Q: A lone tyrosine is the only aromatic residue in this site on a DUF4926 domain-containing protein from Cyanobacteriota. How should I read changes to a nanobody against it?

The target is MSKKIKIGEQVTLVENLPDLGLFRGQVGTVVQEYEPGVYDVEFRFLSGRDQLIVTTLRSGMLMPLHPVKR

The starting nanobody is QVQLQESGGGLVQAGDSLRLSCAASGRVTSDMALGWFRQAPGKEREFVAASGSKTTYADSVKGRFTISRNNAKNTVYLQMNSLKPEDTAVYYCVAIRFLDPSGPYYRTRIFYWGQGTQVTVSS

Predicted starting complex, target first:
């Protein structure tokens, strides 16, 4: 079984990253794939546009987020 | 927290030169990269130049733009020569903090953005 993660898709963290102030369930956007299973993921902080975090994560840290509906 | 303030934008003619400045304040350290992105109307924000451990330019500006940096003043400059109408955009200063890996992540970049300065190049 394969987990499909595409550039531009939203994902959630499967565990806390306290050094970055990021937590399990927090939503990020995939912005680049370096190699299969290794992605740059962009997270926005609550304060908005003045700060972004982009961190490189393996797919095992991520859960694809599917829209409940449109 | 890092604050960025751009200056030096304006209206010029094709072939002219313009120099942008960006002053960084707050928790600025010498290991941070300082640089520039730009956004033309209806387009995505794109990389222009950065001064960090090495100096990097977008292909579209190589040979025409020069980035320089005064670490004592935490200020980065973009000298833009041989300007073209295609260079018309809002230019954003960016500061990038790099974090050492800890736990299950590899590389982390924290981006801080200025509010932008308009550069318009008429033909």
């Amino acid at each position: 079984m394969s987990k499909k993660i595409k550039i531009g898709e939203q994902v959630t963290l499967v565990e806390n990253l306290p050094d970055l102030g990021l937590f399990r369930g927090q939503v990020g956007t995939v912005v680049q794939e370096y190699e299969p299973g290794v992605y740059d993921v962009e997270f926005r902080f609550l304060s908005g546009r003045d700060q972004l975090i982009v961190t490189t994560l393996r797919s095992g840290m991520l859960m694809p987020l599917h829209p409940v509906k449109r | 927290q890092v604050q960025l303030q751009e200056s030096g934008g304006g209206l010029v003619q094709a072939g002219d030169s313009l120099r942008l400045s960006c002053a960084a304040s707050g928790r600025v350290t010498s290991d941070m990269a300082l640089g520039w992105f730009r956004q033309a109307p209806g387009k995505e924000r794109e990389f222009v130049a950065a001064s960090g451990s090495k100096t990097t330019y977008a292909d579209s500006v190589k040979g025409r733009f020069t980035i320089s940096r005064n670490n004592a003043k935490n200020t980065v400059y973009l000298q833009m020569n041989s300007l073209k109408p295609e260079d018309t955009a809002v230019y954003y200063c960016v500061a990038i903090r790099f974090l050492d890996p800890s736990g299950p992540y590899y590389r982390t970049r924290i981006f801080y953005w200025g509010q932008g300065t308009q550069v318009t190049v008429s033909s």

A: Every structure and binding effect here is computed, with nothing measured at the bench. Numbering runs sequentially along each chain, without an antibody scheme. The binder's CDR3 loop, home to the replacements unless noted, pairs backbone to backbone with target strand residues Leu52, Val54 and Thr56.

Q: What do Leu99Tyr, Tyr105Lys, Thr108Asn and Arg109Trp do?

A: This mutant is expected to be a much weaker binder. Originally, Tyr105 and Thr108 rest against target Leu20, Thr108 hydrogen-bonds to target Thr55, and Arg109 forms a salt bridge with target Asp40. The mutant cannot be placed reliably, so blame stays unassigned.

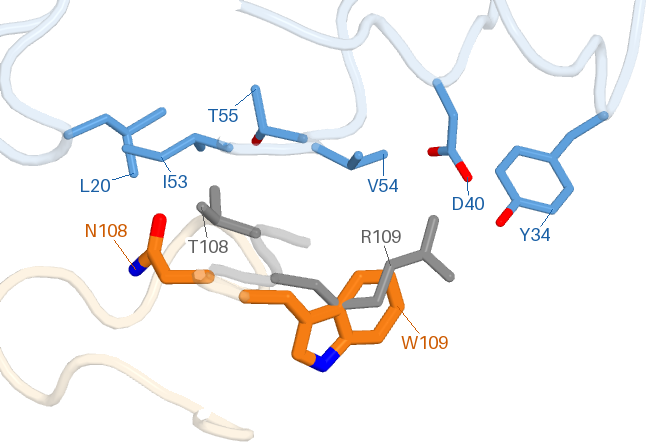
Thr108Asn and Arg109Trp near target Leu20, Asp40 and Thr55, with old side chains gray, new ones orange and target residues blue. Only one of the repeated predictions is pictured each time, with dashes for its possible hydrogen bonds; the description keeps to bonds found in a majority of the models.

Q: And Ser102Tyr, Thr108Trp and Ile110Thr?

A: Expect a far weaker binder, with no dependable pose. Tryptophan may be too bulky for Thr108's place, while threonine offers less hydrocarbon than Ile110 lays against target Gln51 and Ile53.

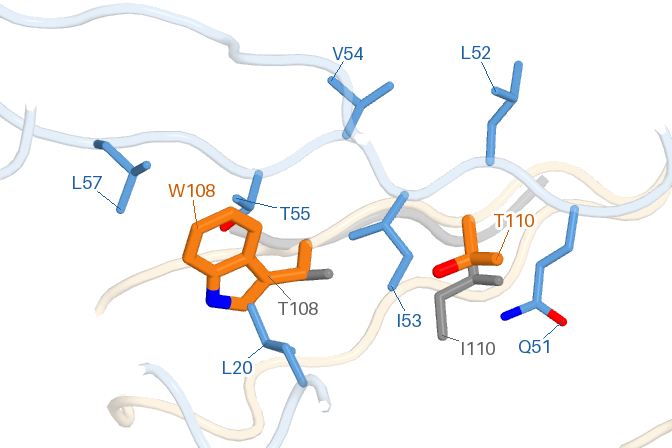
Thr108Trp and Ile110Thr, overlaid on the earlier pose, near target Leu20 and Ile53.

Q: What about Tyr106Ile with Tyr112Arg?

A: The pair is expected to make a stronger binder and is carried forward. Ile106 keeps tyrosine's contacts with target Thr56 and Arg58, and its branched shape may suit strand pairing. Arg112 hydrogen-bonds to target Gln51, where tyrosine only leaned. Either could account for the gain.

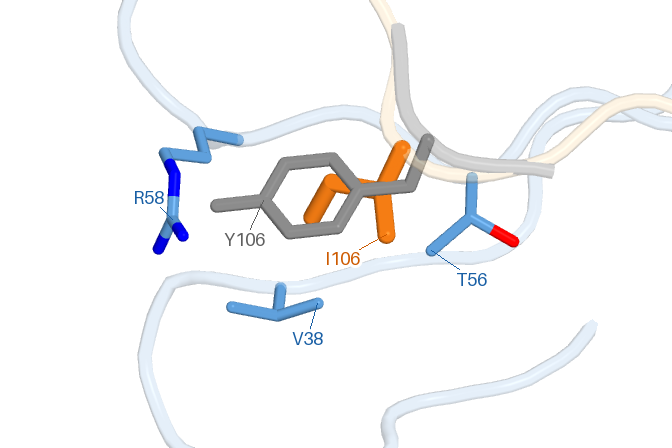
Tyr106Ile beside target Val38, Thr56 and Arg58.

Q: How do Arg97Glu, Pro101Gly and Pro104Gly fare?

A: A stronger binder is expected, and this becomes the best design so far. Positions 97 and 101 make no lasting contact before or after, and Gly104 only grazes target Leu17 and Met61, which proline lay against. The contacts do not explain the gain, though removing prolines might relax the loop.

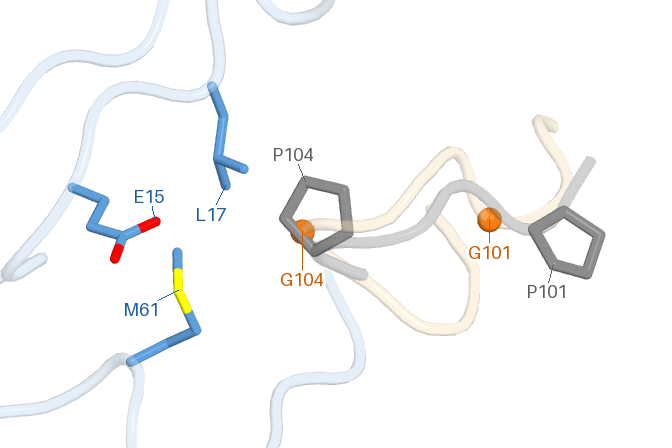
Pro104Gly and Pro101Gly with target Glu15, Leu17 and Met61.

Q: What follows from Leu99Tyr, Phe111Trp and Arg112Val?

A: The mutant is expected to be a much weaker binder than the best design so far. Valine cannot supply Arg112's hydrogen bond to target Gln51, and Tyr99 loses a faint touch on target Leu20. Trp111 retains phenylalanine's contacts with target Leu52 and Val54, leaving its role unclear.

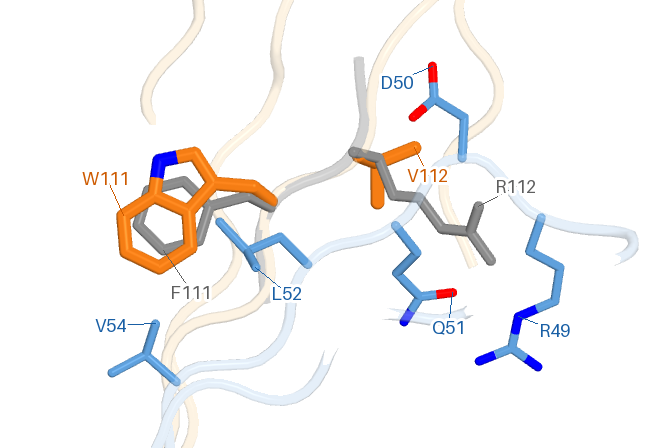
Phe111Trp and Arg112Val near target Gln51, Leu52 and Val54.

Q: Suppose Ser53Lys, in the binder's CDR2, joins Asp100Ser, Arg107Lys and Arg109Trp?

A: That is expected to be a stronger binder, and all four are kept. Lys107 adds a hydrogen bond and packing with target Tyr34 while holding target Thr56, a plausible source of the gain. Trp109 gives up the salt bridge to target Asp40 but preserves the backbone bond to target Val54. Binder positions 53 and 100 have no steady partner.

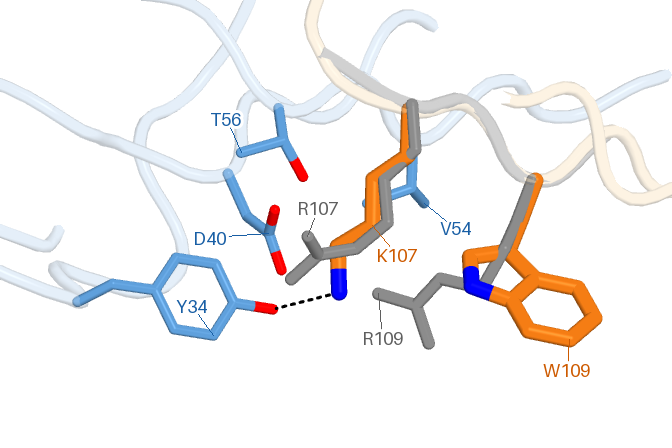
Arg107Lys and Arg109Trp with target Tyr34, Asp40, Val54 and Thr56.

Q: What of Ser102Thr, Phe111Trp and Arg112Tyr?

A: A far weaker binder is predicted. Tyr112 lies against target Gln51 without arginine's hydrogen bond, and two framework contacts disappear: binder Gln1 with target Arg49, and binder Arg45 with target Asp50. Trp111 still meets target Leu52, though its larger ring may fit less well.

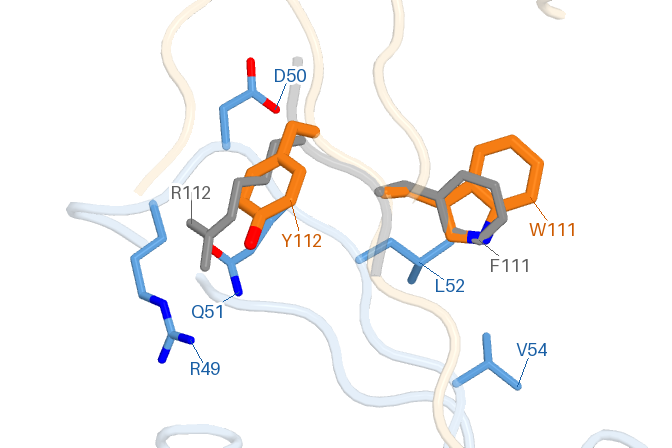
Phe111Trp and Arg112Tyr near target Arg49, Gln51 and Leu52.

Q: And Ser102Thr with Arg112His?

A: This is expected to be a weaker binder. Histidine keeps the hydrogen bond to target Gln51, so that bond alone seems insufficient. Thr102 loses serine's light touch on target Asp19, and the same two framework contacts go.

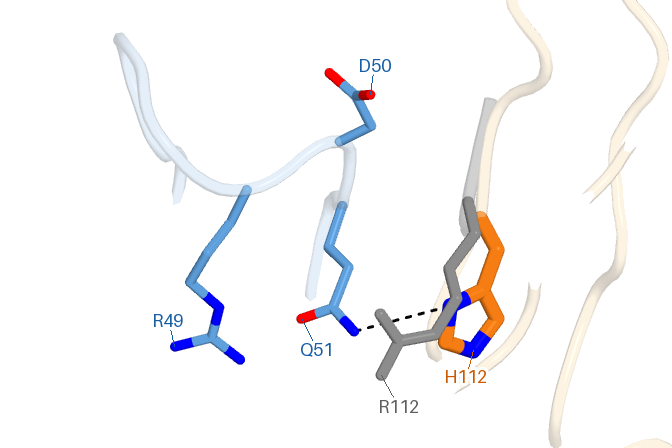
Arg112His beside target Arg49, Asp50 and Gln51.

Q: How about Ile106Leu, Lys107Arg and Arg112Tyr?

A: Together they are expected to give a weaker binder. Leu106 matches isoleucine's contacts, but Arg107 leaves target Tyr34 and Tyr112 drops the bond to target Gln51. A new hydrogen bond from Arg107 to target Thr56 apparently does not compensate.

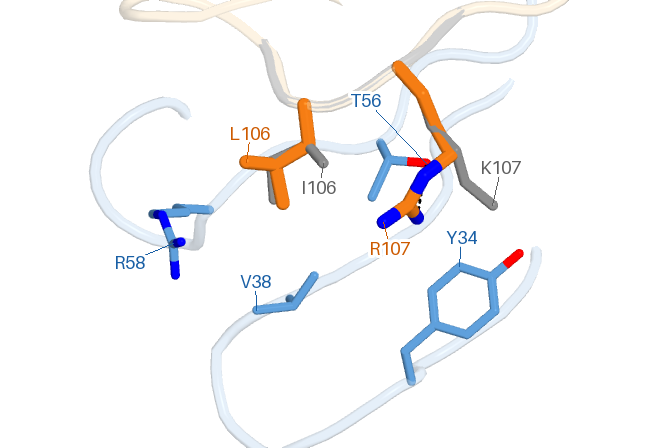
Lys107Arg and Ile106Leu with target Tyr34, Thr56 and Arg58.

Q: What happens with Ile106Val, Thr108Val, Ile110Leu and Arg112Tyr?

A: The expectation is a much weaker binder, with no trustworthy pose. Valine resembles Thr108 in shape but lacks a hydroxyl to bond with target Thr55, one possible cause among four replacements.

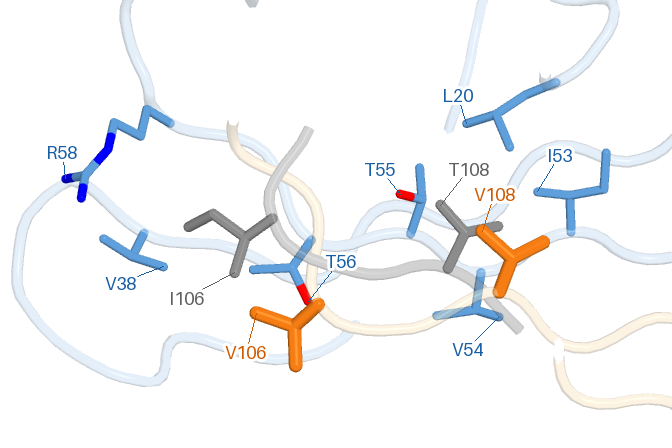
Thr108Val and Ile106Val near target Leu20, Thr55 and Thr56.

Q: And Ile106Leu, Lys107Arg, Trp109Arg and Arg112Tyr?

A: This mutant is expected to be a weaker binder. Arg109 restores the salt bridge to target Asp40 and nestles against target Val54. That seemingly cannot offset losing the bonds from Lys107 to target Tyr34 and from Arg112 to target Gln51.

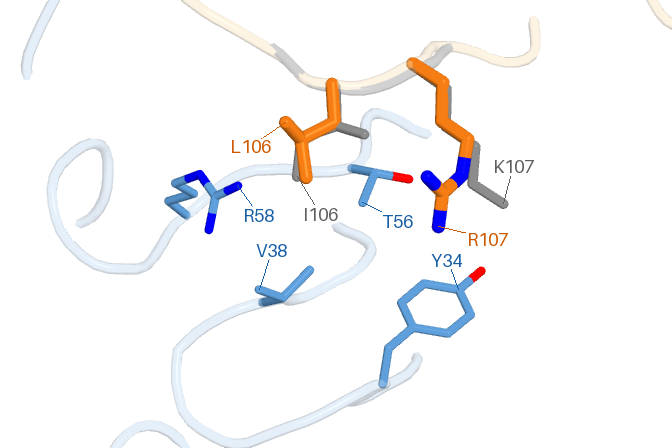
Lys107Arg and Ile106Leu beside target Tyr34, Val38 and Thr56.

Q: What do Leu99Ile, Phe111Asn and Arg112Asn give?

A: They are predicted to give a far weaker binder, whose placement is uncertain. Small, polar asparagine is probably a poor substitute for Phe111's ring against target Leu52, and it lacks Arg112's reach beside target Gln51.

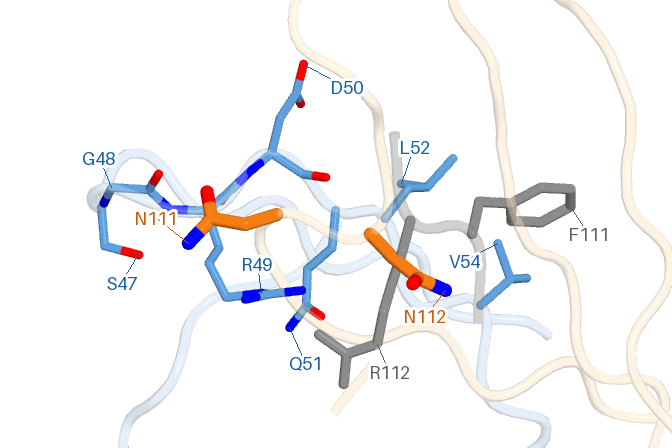
Phe111Asn and Arg112Asn, overlaid on the earlier pose, near target Gln51 and Leu52.

Q: What about Leu99Phe and Phe111Leu?

A: A much weaker binder is expected. Phe99 skims target Leu20 just as leucine does. Leu111 keeps the backbone bond to target Leu52 but loses the packing there, suggesting that this spot needs phenylalanine's shape as well as its hydrophobicity.

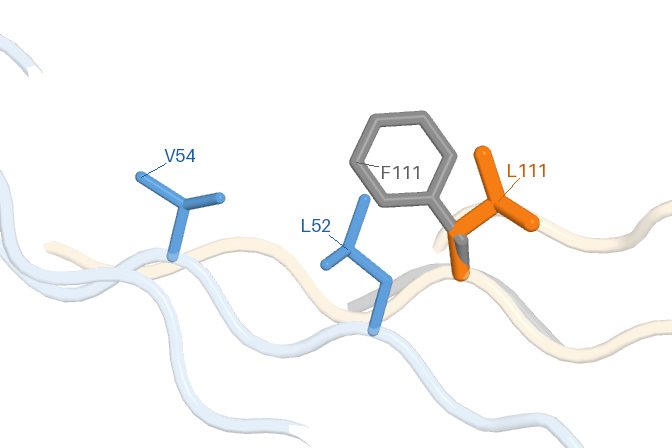
Phe111Leu with target Leu52 and Val54.

Q: And Ile110Leu, Phe111Leu and Arg112Lys?

A: This too is expected to be a far weaker binder. Leu110 still meets target Ile53, but Leu111 again loses the packing against target Leu52. Lys112 preserves the positive charge without arginine's hydrogen bond to target Gln51.

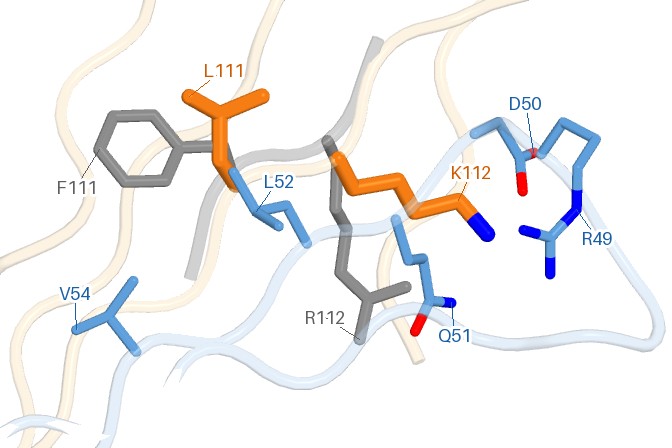
Phe111Leu and Arg112Lys near target Gln51 and Leu52.

Q: What if only Lys107Arg and Trp109Arg are made?

A: Expect a weaker binder. The salt bridge to target Asp40 returns while the contacts with target Tyr34 vanish. This reversal shows that the predictions prefer Lys107 and Trp109 as a pair, without separating their contributions.

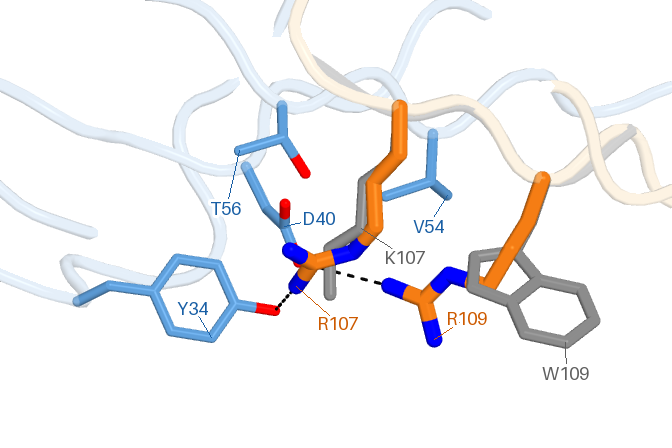
Lys107Arg and Trp109Arg with target Tyr34 and Asp40.

Q: How do Lys107Asn, Trp109Ile and Arg112Tyr compare?

A: The mutant is expected to be a weaker binder than the best design so far. The backbone bonds survive, but the shorter Asn107 no longer reaches target Tyr34 or lies against target Thr56. Tyr112 forfeits the hydrogen bond to target Gln51.

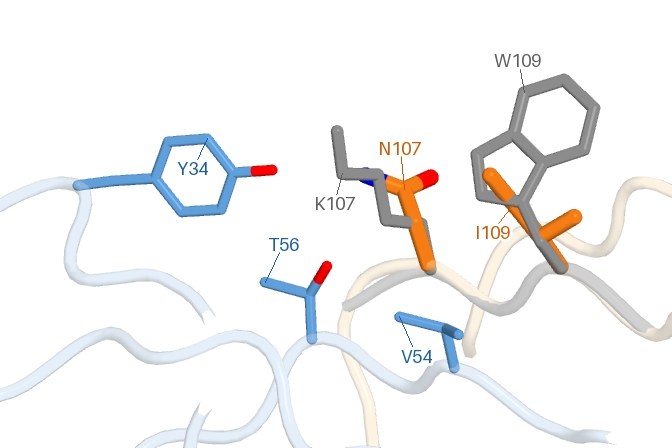
Lys107Asn and Trp109Ile near target Tyr34, Val54 and Thr56.

Q: What comes of Lys107His, Thr108Gly and Ile110Ala?

A: A much weaker binder is predicted, with no reliable pose. Glycine and alanine strip away the groups that meet target Leu20, Thr55 and Ile53, and may also make the paired strand less stable.

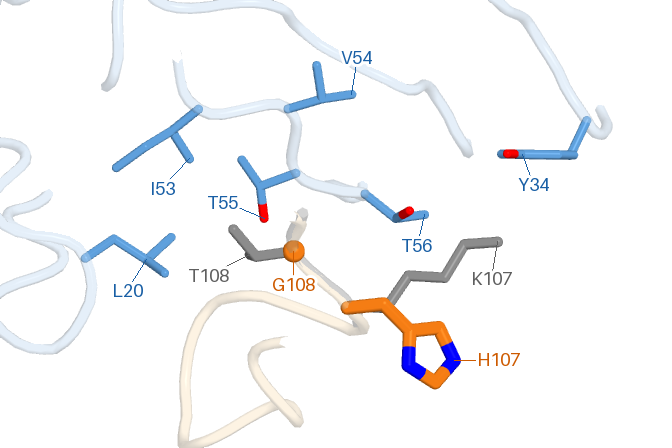
Lys107His and Thr108Gly with target Leu20, Tyr34 and Thr55.

Q: And Leu99Phe, Gly104Thr and Lys107Leu?

A: That is expected to be a far weaker binder. Phe99 now settles against target Leu20, but Leu107 loses lysine's side-chain contacts with target Tyr34 and Thr56. Thr104 makes only glancing contacts and may restrict a loop shape that glycine allows.

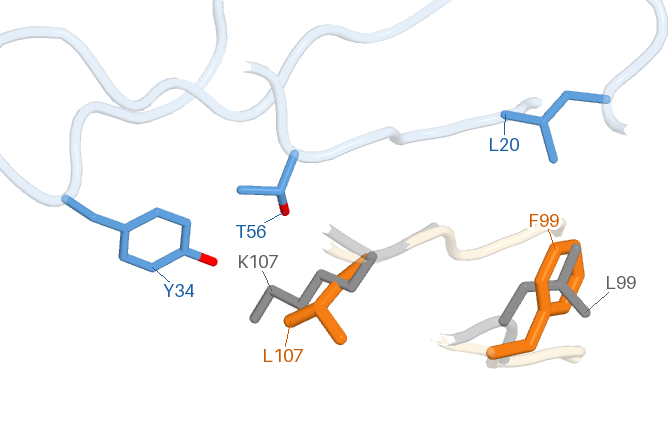
Lys107Leu and Leu99Phe near target Leu20, Tyr34 and Thr56.

Q: Which design comes out best overall?

A: It carries Ser53Lys, Arg97Glu, Asp100Ser, Pro101Gly, Pro104Gly, Tyr106Ile, Arg107Lys, Arg109Trp and Tyr112Arg. It is expected to be a much stronger binder than the start, with a confidently modelled interface.

Its sequence is QVQLQESGGGLVQAGDSLRLSCAASGRVTSDMALGWFRQAPGKEREFVAASGKKTTYADSVKGRFTISRNNAKNTVYLQMNSLKPEDTAVYYCVAIEFLSGSGGYIKTWIFRWGQGTQVTVSS

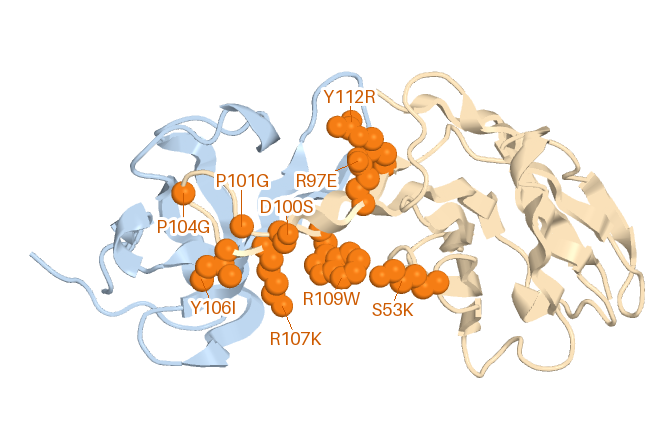
The whole final complex, with the target pale blue, the binder pale orange and side chains that differ from the start as orange spheres.

Q: What does this target want from a binder?

A: The predictions favor a CDR3 paired along the target's strand through the backbones of binder positions 106, 107, 109 and 111. On that frame they favor branched Ile106 against target Thr56 and Arg58, Lys107 reaching target Tyr34, Phe111's ring on target Leu52, and Arg112 bonding to target Gln51 despite the like charge of target Arg49 nearby. Aromatic Tyr105 and small, hydroxyl-bearing Thr108 cover target Leu20 and Thr55, while hydrophobic Ile110 meets target Ile53. Glycines earlier in the loop may help, and the salt bridge to target Asp40 appears dispensable.

The predictions disfavor replacing Thr108, Ile110 or Phe111, even conservatively. Every mutant that does so is expected to be a much weaker binder, although each carries other replacements too.